# Replacements in an antibody Fv against an AIG2 family protein

The target was an AIG2 family protein from Clostridiaceae: MTECIFVYGSLMDGFFNYDKYLKGKVLTSKKVKTTGKLFHMKKEGYPALLKGDDVVYGELITIKDFENNLKAMDAMEGFLGENNPDNEYNRMLIDVQLLDTDKLNNSSSIHHETIKAYAYMYNYNETKVNKDNLVYIKHGDWRKYMNT

The starting Fv, with its heavy (H:) and light (L:) chains each numbered sequentially, was: VH: DVQLQESGPSLVKPSQTLSLTCSVTGDSITSRLQSWIRKFPGNRLEYMGYVLTSVIRNYNPSLKSRISITRDTSKNQYYLDLNSVTTEDTATYYCANLLRLYWGQGTLVTVSA VL: DIVLTQSPATLSVTPGNSVSLSCRASQSISSDLHWYQQKSHESPRLLIKYATTLESGIPSRFSGSGSGTDFTLSINSVETEDFGMYFCQQLRSMPLTFGGGTKLEIK

However plausible they seem, the structures and binding effects described here were predicted, not measured.

Round 1. H:S31L in CDR-H1 and H:R100Y in CDR-H3 together gave a large predicted loss against the starting design, which remained the incumbent. H:S31 had hydrogen-bonded to the backbone of target E3 and K116, and H:R100 had formed a salt bridge with E3. The variant could not be placed reliably on the target. Losing either the small hydroxyl side chain or the positive charge could have been responsible.

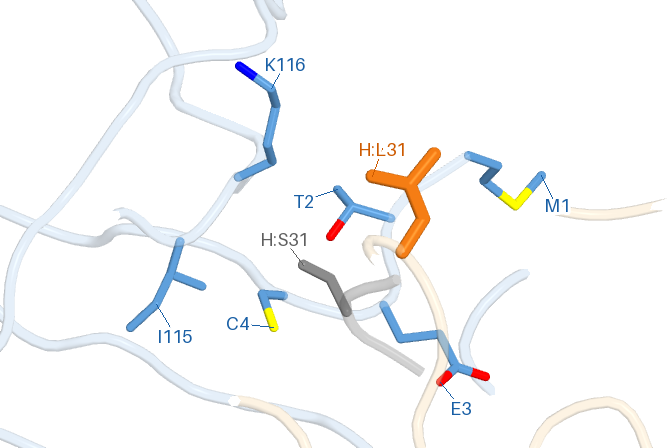
H:S31L is shown near target T2, E3 and K116, with the old side chain gray, the new one orange and target residues blue. Here and below, any dashes link polar atoms that lie close in one sampled model; the text goes by what most predictions agree on, which may be fewer bonds.

Round 2. With H:I56P in CDR-H2, computed binding went down sharply. The isoleucine had rested against target K30 and L98, and no dependable binding mode emerged for the proline variant. Proline offers less hydrophobic reach and restricts the backbone, so it may have disturbed both the packing and the shape of the loop.

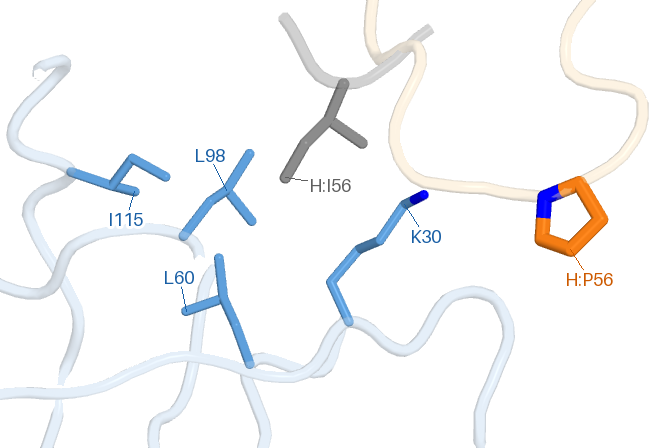
H:I56P is shown near target K30 and L98, with the variant laid onto the earlier design's pose.

Round 3. H:R32S in CDR-H1 outperformed the starting design in silico and became the incumbent. The arginine had lain against target M1 and E3 and hydrogen-bonded to the M1 backbone, whereas the serine hydrogen-bonded to E3. Nearby, H:D27 and H:R100 gained contact with target M1, and H:S31 with target C4, although H:L33 lost its packing against target L27. A small polar side chain apparently let the loops settle around the target's N-terminus.

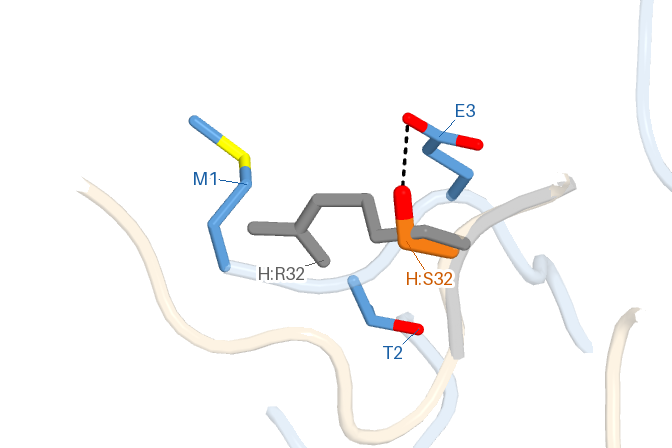
H:R32S is shown beside target M1, T2 and E3.

Round 4. H:L33R in CDR-H1 came with H:L99F in CDR-H3, and predicted binding was greatly reduced. In the incumbent, the H:L33 backbone had hydrogen-bonded to target E3, while H:L99 had nestled among target E3, L27 and T62. The new complex was too uncertain to interpret. Both replacements added bulk near E3, which suggested crowding, but neither could be blamed individually.

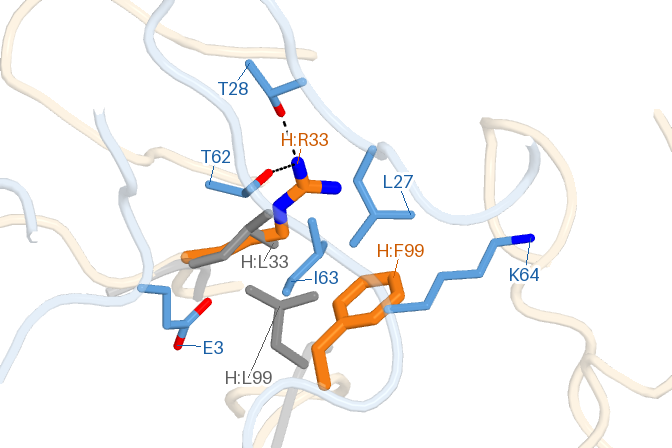
H:L33R and H:L99F are shown among target E3, L27, T28 and T62.

Round 5. The pair H:S28R in CDR-H1 and H:T53V in CDR-H2 brought a predicted gain, and both were carried forward. H:S28 had only grazed target M1, but H:R28 made a backbone-to-backbone hydrogen bond with it. H:V53 traded the threonine's hydrogen bond to target E113 for packing against that residue, and still touched target I115. Elsewhere, H:L99 gained a backbone hydrogen bond with target D65 and L:K49 came to rest against D65, while packing was lost between H:S31 and target C4 and between L:D32 and target K64. The benefit could have come from either replacement or from both.

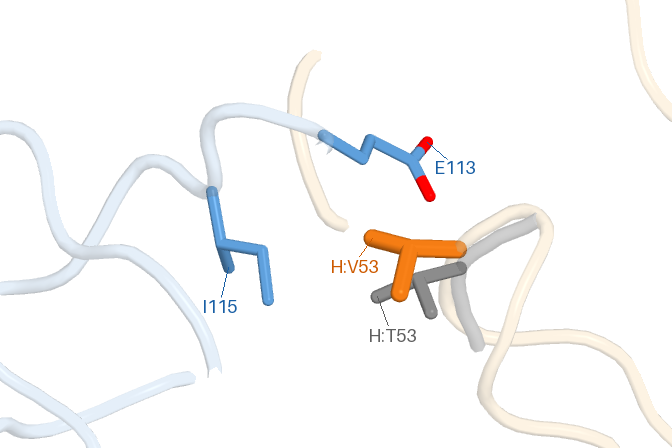
H:T53V is shown next to target E113 and I115.

Round 6. L:L96I in CDR-L3 left predicted binding essentially unchanged, and the incumbent stayed. Neither leucine nor isoleucine made a lasting contact with the target, so exchanging these similar hydrophobic side chains probably altered little at the interface.

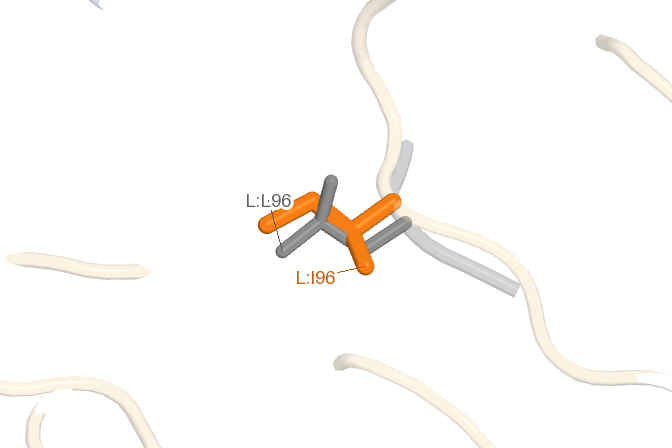
L:L96I is shown with no target residue close enough to draw.

Round 7. H:I29V in CDR-H1 underperformed the incumbent in silico. Both side chains merely brushed target M1, so direct contacts did not explain the result. In the neighboring loop, H:I56 lost its packing against target L98. The isoleucine's extra carbon may have helped support the binder's own loops.

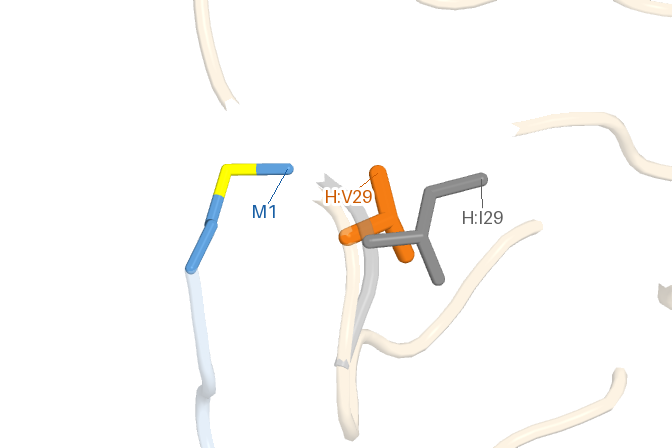
H:I29V is shown near target M1.

Round 8. Computed binding went up with L:Y50F in CDR-L2, and this variant took over as the incumbent. The tyrosine had lain against target K64 and D65 and hydrogen-bonded to the D65 backbone. Phenylalanine kept the packing without that bond. A hydroxyl must give up water to enter an interface, and this one's hydrogen bond perhaps did not repay the cost.

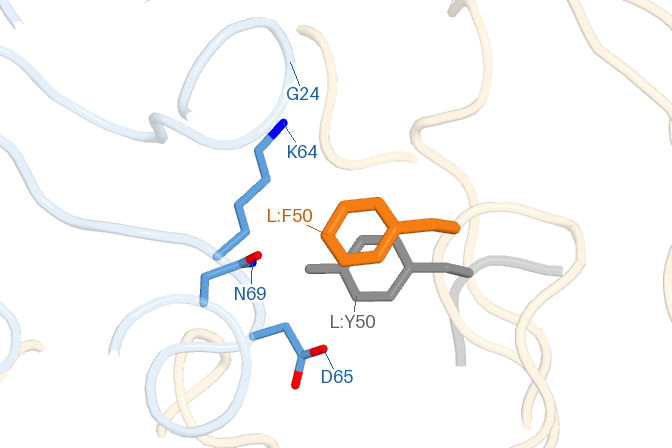
L:Y50F is shown with target G24, K64, D65 and N69.

Round 9. H:T30I in CDR-H1 made no appreciable difference to predicted binding and was not kept. Isoleucine preserved the backbone-to-backbone hydrogen bond with target M1 and the packing against target K116, but lacked the threonine's side-chain bond to M1. L:F50 gained contact with target K25, while H:S31 stopped packing against K116 and H:S54 lost a hydrogen bond to target E113. These changes were presumably minor or offset one another.

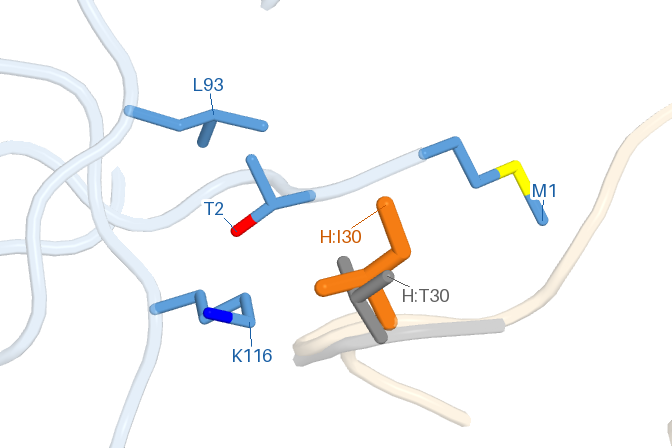
H:T30I is shown beside target M1, T2 and K116.

Round 10. H:R100K in CDR-H3 produced a large predicted loss. The arginine had formed salt bridges with target E3 and E67, touched M1, E3 and F66, and hydrogen-bonded to the T2 backbone. Lysine retained both salt bridges but lost the M1 contact and the T2 bond. Charge alone therefore seemed insufficient: arginine's broad, flat guanidinium group can reach more partners at once than lysine's amine.

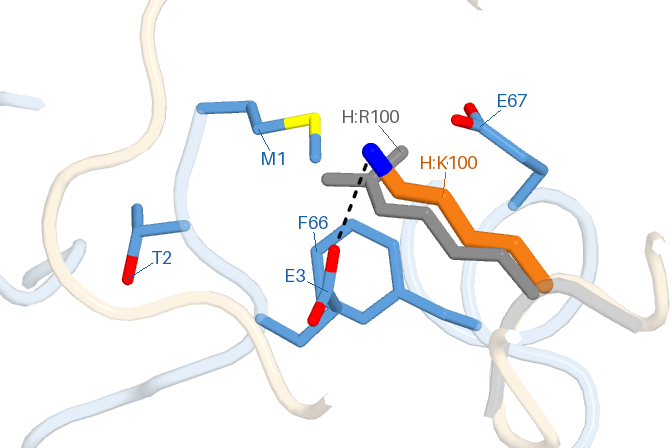
H:R100K is shown among target M1, T2, E3, F66 and E67.

Round 11. When H:L99Y in CDR-H3 was combined with L:K49T in the framework, computed binding went down steeply. H:L99 had fitted among target E3, L27, T62 and K64, with backbone hydrogen bonds to D65 and F66, and L:K49 had formed a salt bridge with target D65. No trustworthy arrangement was found for the variant. The larger ring and the missing charge were both possible causes, which this round could not separate.

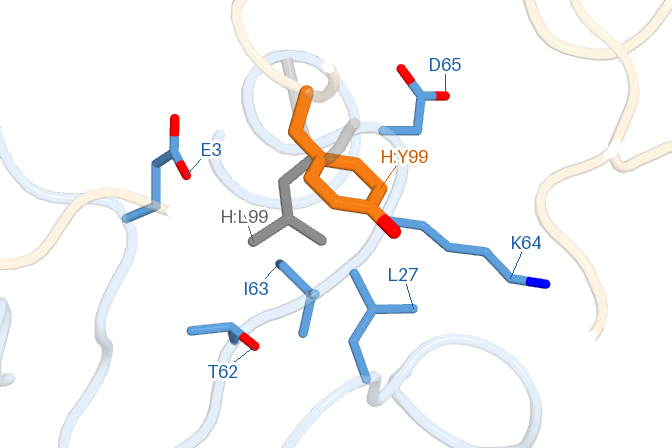
H:L99Y is shown near target E3, L27, T62, K64 and D65.

Round 12. Predicted binding was reduced by H:S32Q in CDR-H1. Where serine had touched target M1 and hydrogen-bonded to E3, glutamine bonded to the M1 backbone and leaned on E3, much as the original arginine had. H:V2, H:D27 and H:R28 all lost interactions with M1, and renewed packing elsewhere against target C4, T62 and K64 apparently did not compensate. As in round 3, the shorter side chain seemed to suit this position.

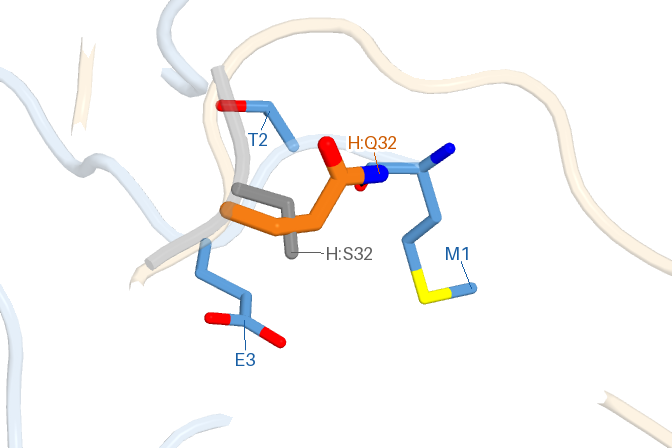
H:S32Q is shown beside target M1, T2 and E3.

Round 13. H:V53R in CDR-H2 underperformed in silico by a wide margin. The valine had sat against target E113 and I115, and the arginine variant had no reliable placement. Although a nearby glutamate can attract arginine, this site had accommodated the compact threonine and valine, and probably lacked room for a long, charged side chain.

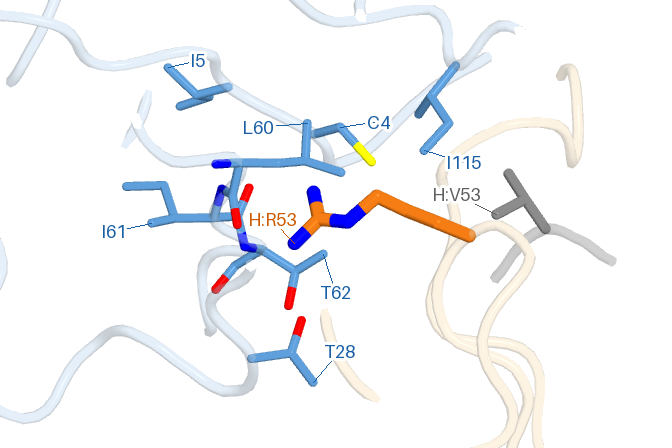
H:V53R is shown near target C4, L60, T62 and I115, with the variant laid onto the earlier design's pose.

Round 14. H:L99Y in CDR-H3, this time alone, gave a large predicted loss. The leucine's fit against target E3, L27, T62 and K64 again gave way to an uncertain complex. Tyrosine was thus sufficient for a loss like that of round 11, leaving the effect of L:K49T unknown. An aromatic ring may simply have been too bulky here, a reading also consistent with the phenylalanine in round 4.

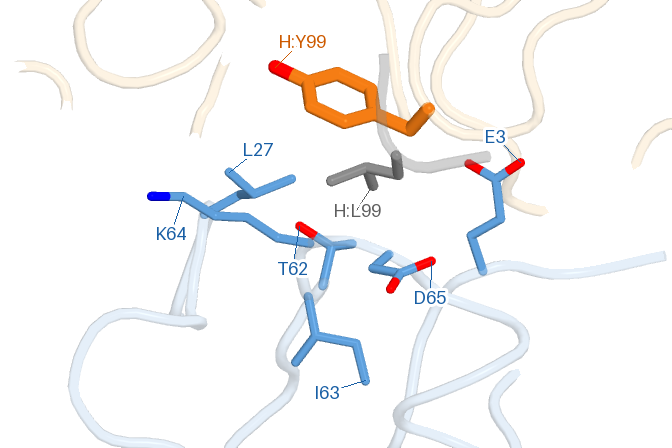
H:L99Y is shown among target E3, L27, T62, I63 and K64.

Round 15. With H:L33S in CDR-H1, predicted binding was strongly reduced. The backbone hydrogen bond to target E3 survived, and H:Y50 gained a bond to target T28. H:S54 lost one to target E113, but that had also happened in round 9 without a net penalty. The contacts therefore explained little, and the leucine's hydrophobic bulk may have braced the surrounding loops.

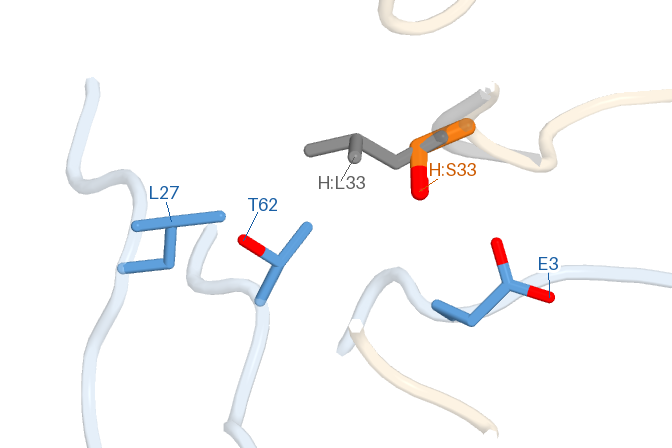
H:L33S is shown near target E3, L27 and T62.

Round 16. H:S31G in CDR-H1 sent computed binding far down. Glycine kept the backbone hydrogen bonds to target M1, T2 and E3, but lost the serine's packing and hydrogen bond with target K116. H:V55 also lost its backbone bond to target E113. The serine side chain probably tied the loop to a second stretch of the target, and glycine's flexibility may have added to the cost.

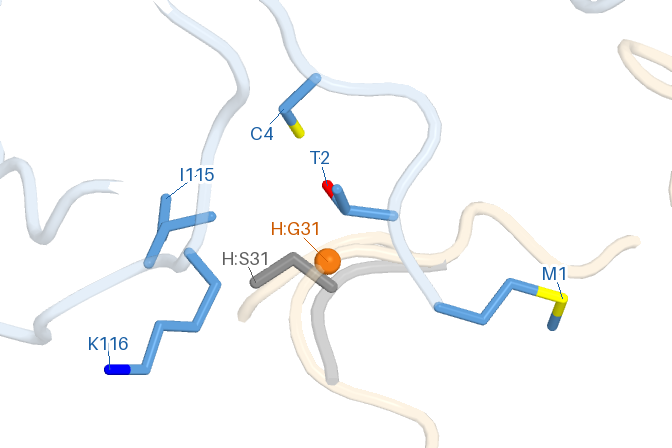
H:S31G is shown with target M1, T2, I115 and K116.

Round 17. H:I29R in CDR-H1 heavily underperformed the incumbent in silico. The isoleucine had scarcely reached target M1, and arginine found no stable partner on the target. However, H:V2 and H:D27 lost their packing against M1, and H:R28 its backbone bond. Together with round 7, this suggested that H:I29 helped position other residues for contact.

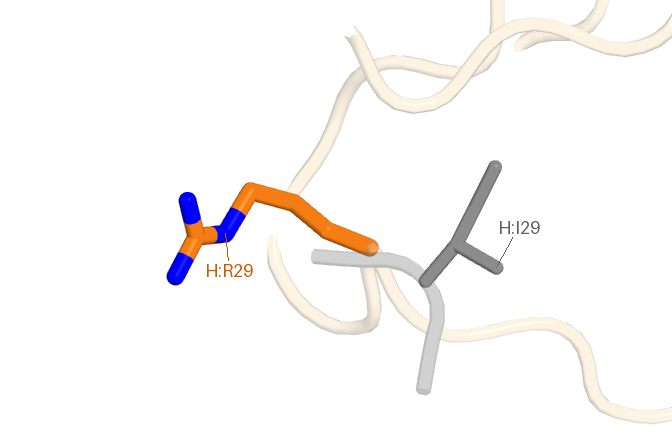
H:I29R is shown with the old binder laid onto the new pose and no target residue close enough to draw.

The best design overall was the incumbent from round 8, which carried H:S28R, H:R32S, H:T53V and L:Y50F. Its predicted binding was greatly improved over the start, and its interface was modelled with confidence.

Its sequence was: VH: DVQLQESGPSLVKPSQTLSLTCSVTGDRITSSLQSWIRKFPGNRLEYMGYVLVSVIRNYNPSLKSRISITRDTSKNQYYLDLNSVTTEDTATYYCANLLRLYWGQGTLVTVSA VL: DIVLTQSPATLSVTPGNSVSLSCRASQSISSDLHWYQQKSHESPRLLIKFATTLESGIPSRFSGSGSGTDFTLSINSVETEDFGMYFCQQLRSMPLTFGGGTKLEIK

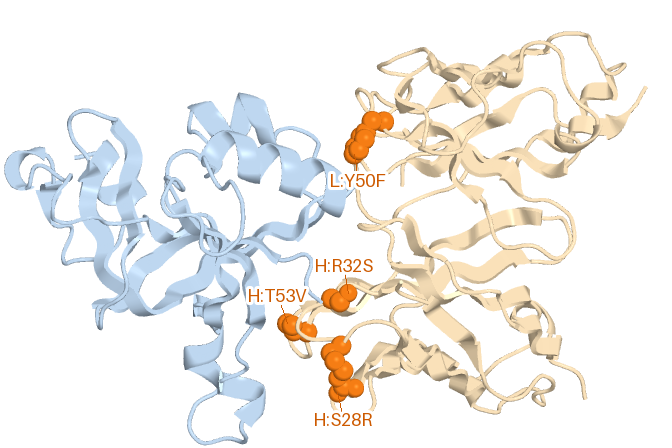
The whole final complex is shown with the target pale blue, the binder pale orange and the side chains that differ from the start as orange spheres.

So what did this target want from a binder? The predictions favored a close fit around its N-terminal M1, T2 and E3, held largely by backbone hydrogen bonds from CDR-H1. Small hydroxyl side chains suited that loop, with H:S31 reaching target K116 and H:S32 reaching target E3. In CDR-H3, they favored arginine at H:100, bridging target E3 and E67 while also engaging M1 and T2, and an aliphatic leucine at H:99 against target L27 and T62.

Around that center, the predictions favored compact hydrophobic packing from CDR-H2, with H:I56 against target K30 and L98 and H:V53 against target E113 and I115, although the valine's gain was seen only together with H:R28. At target K64 and D65, they preferred a plain aromatic ring at L:50, flanked in the model by salt bridges from L:D32 and L:K49. They also favored keeping H:I29 and H:L33, hydrophobic side chains that seemed to matter more than their sparse contacts implied.

The choices to avoid, by these predictions, were glycine at H:31, long side chains at H:32, valine or arginine at H:29, serine at H:33, arginine at H:53, proline at H:56, tyrosine at H:99 and, even though it kept the charge, lysine at H:100.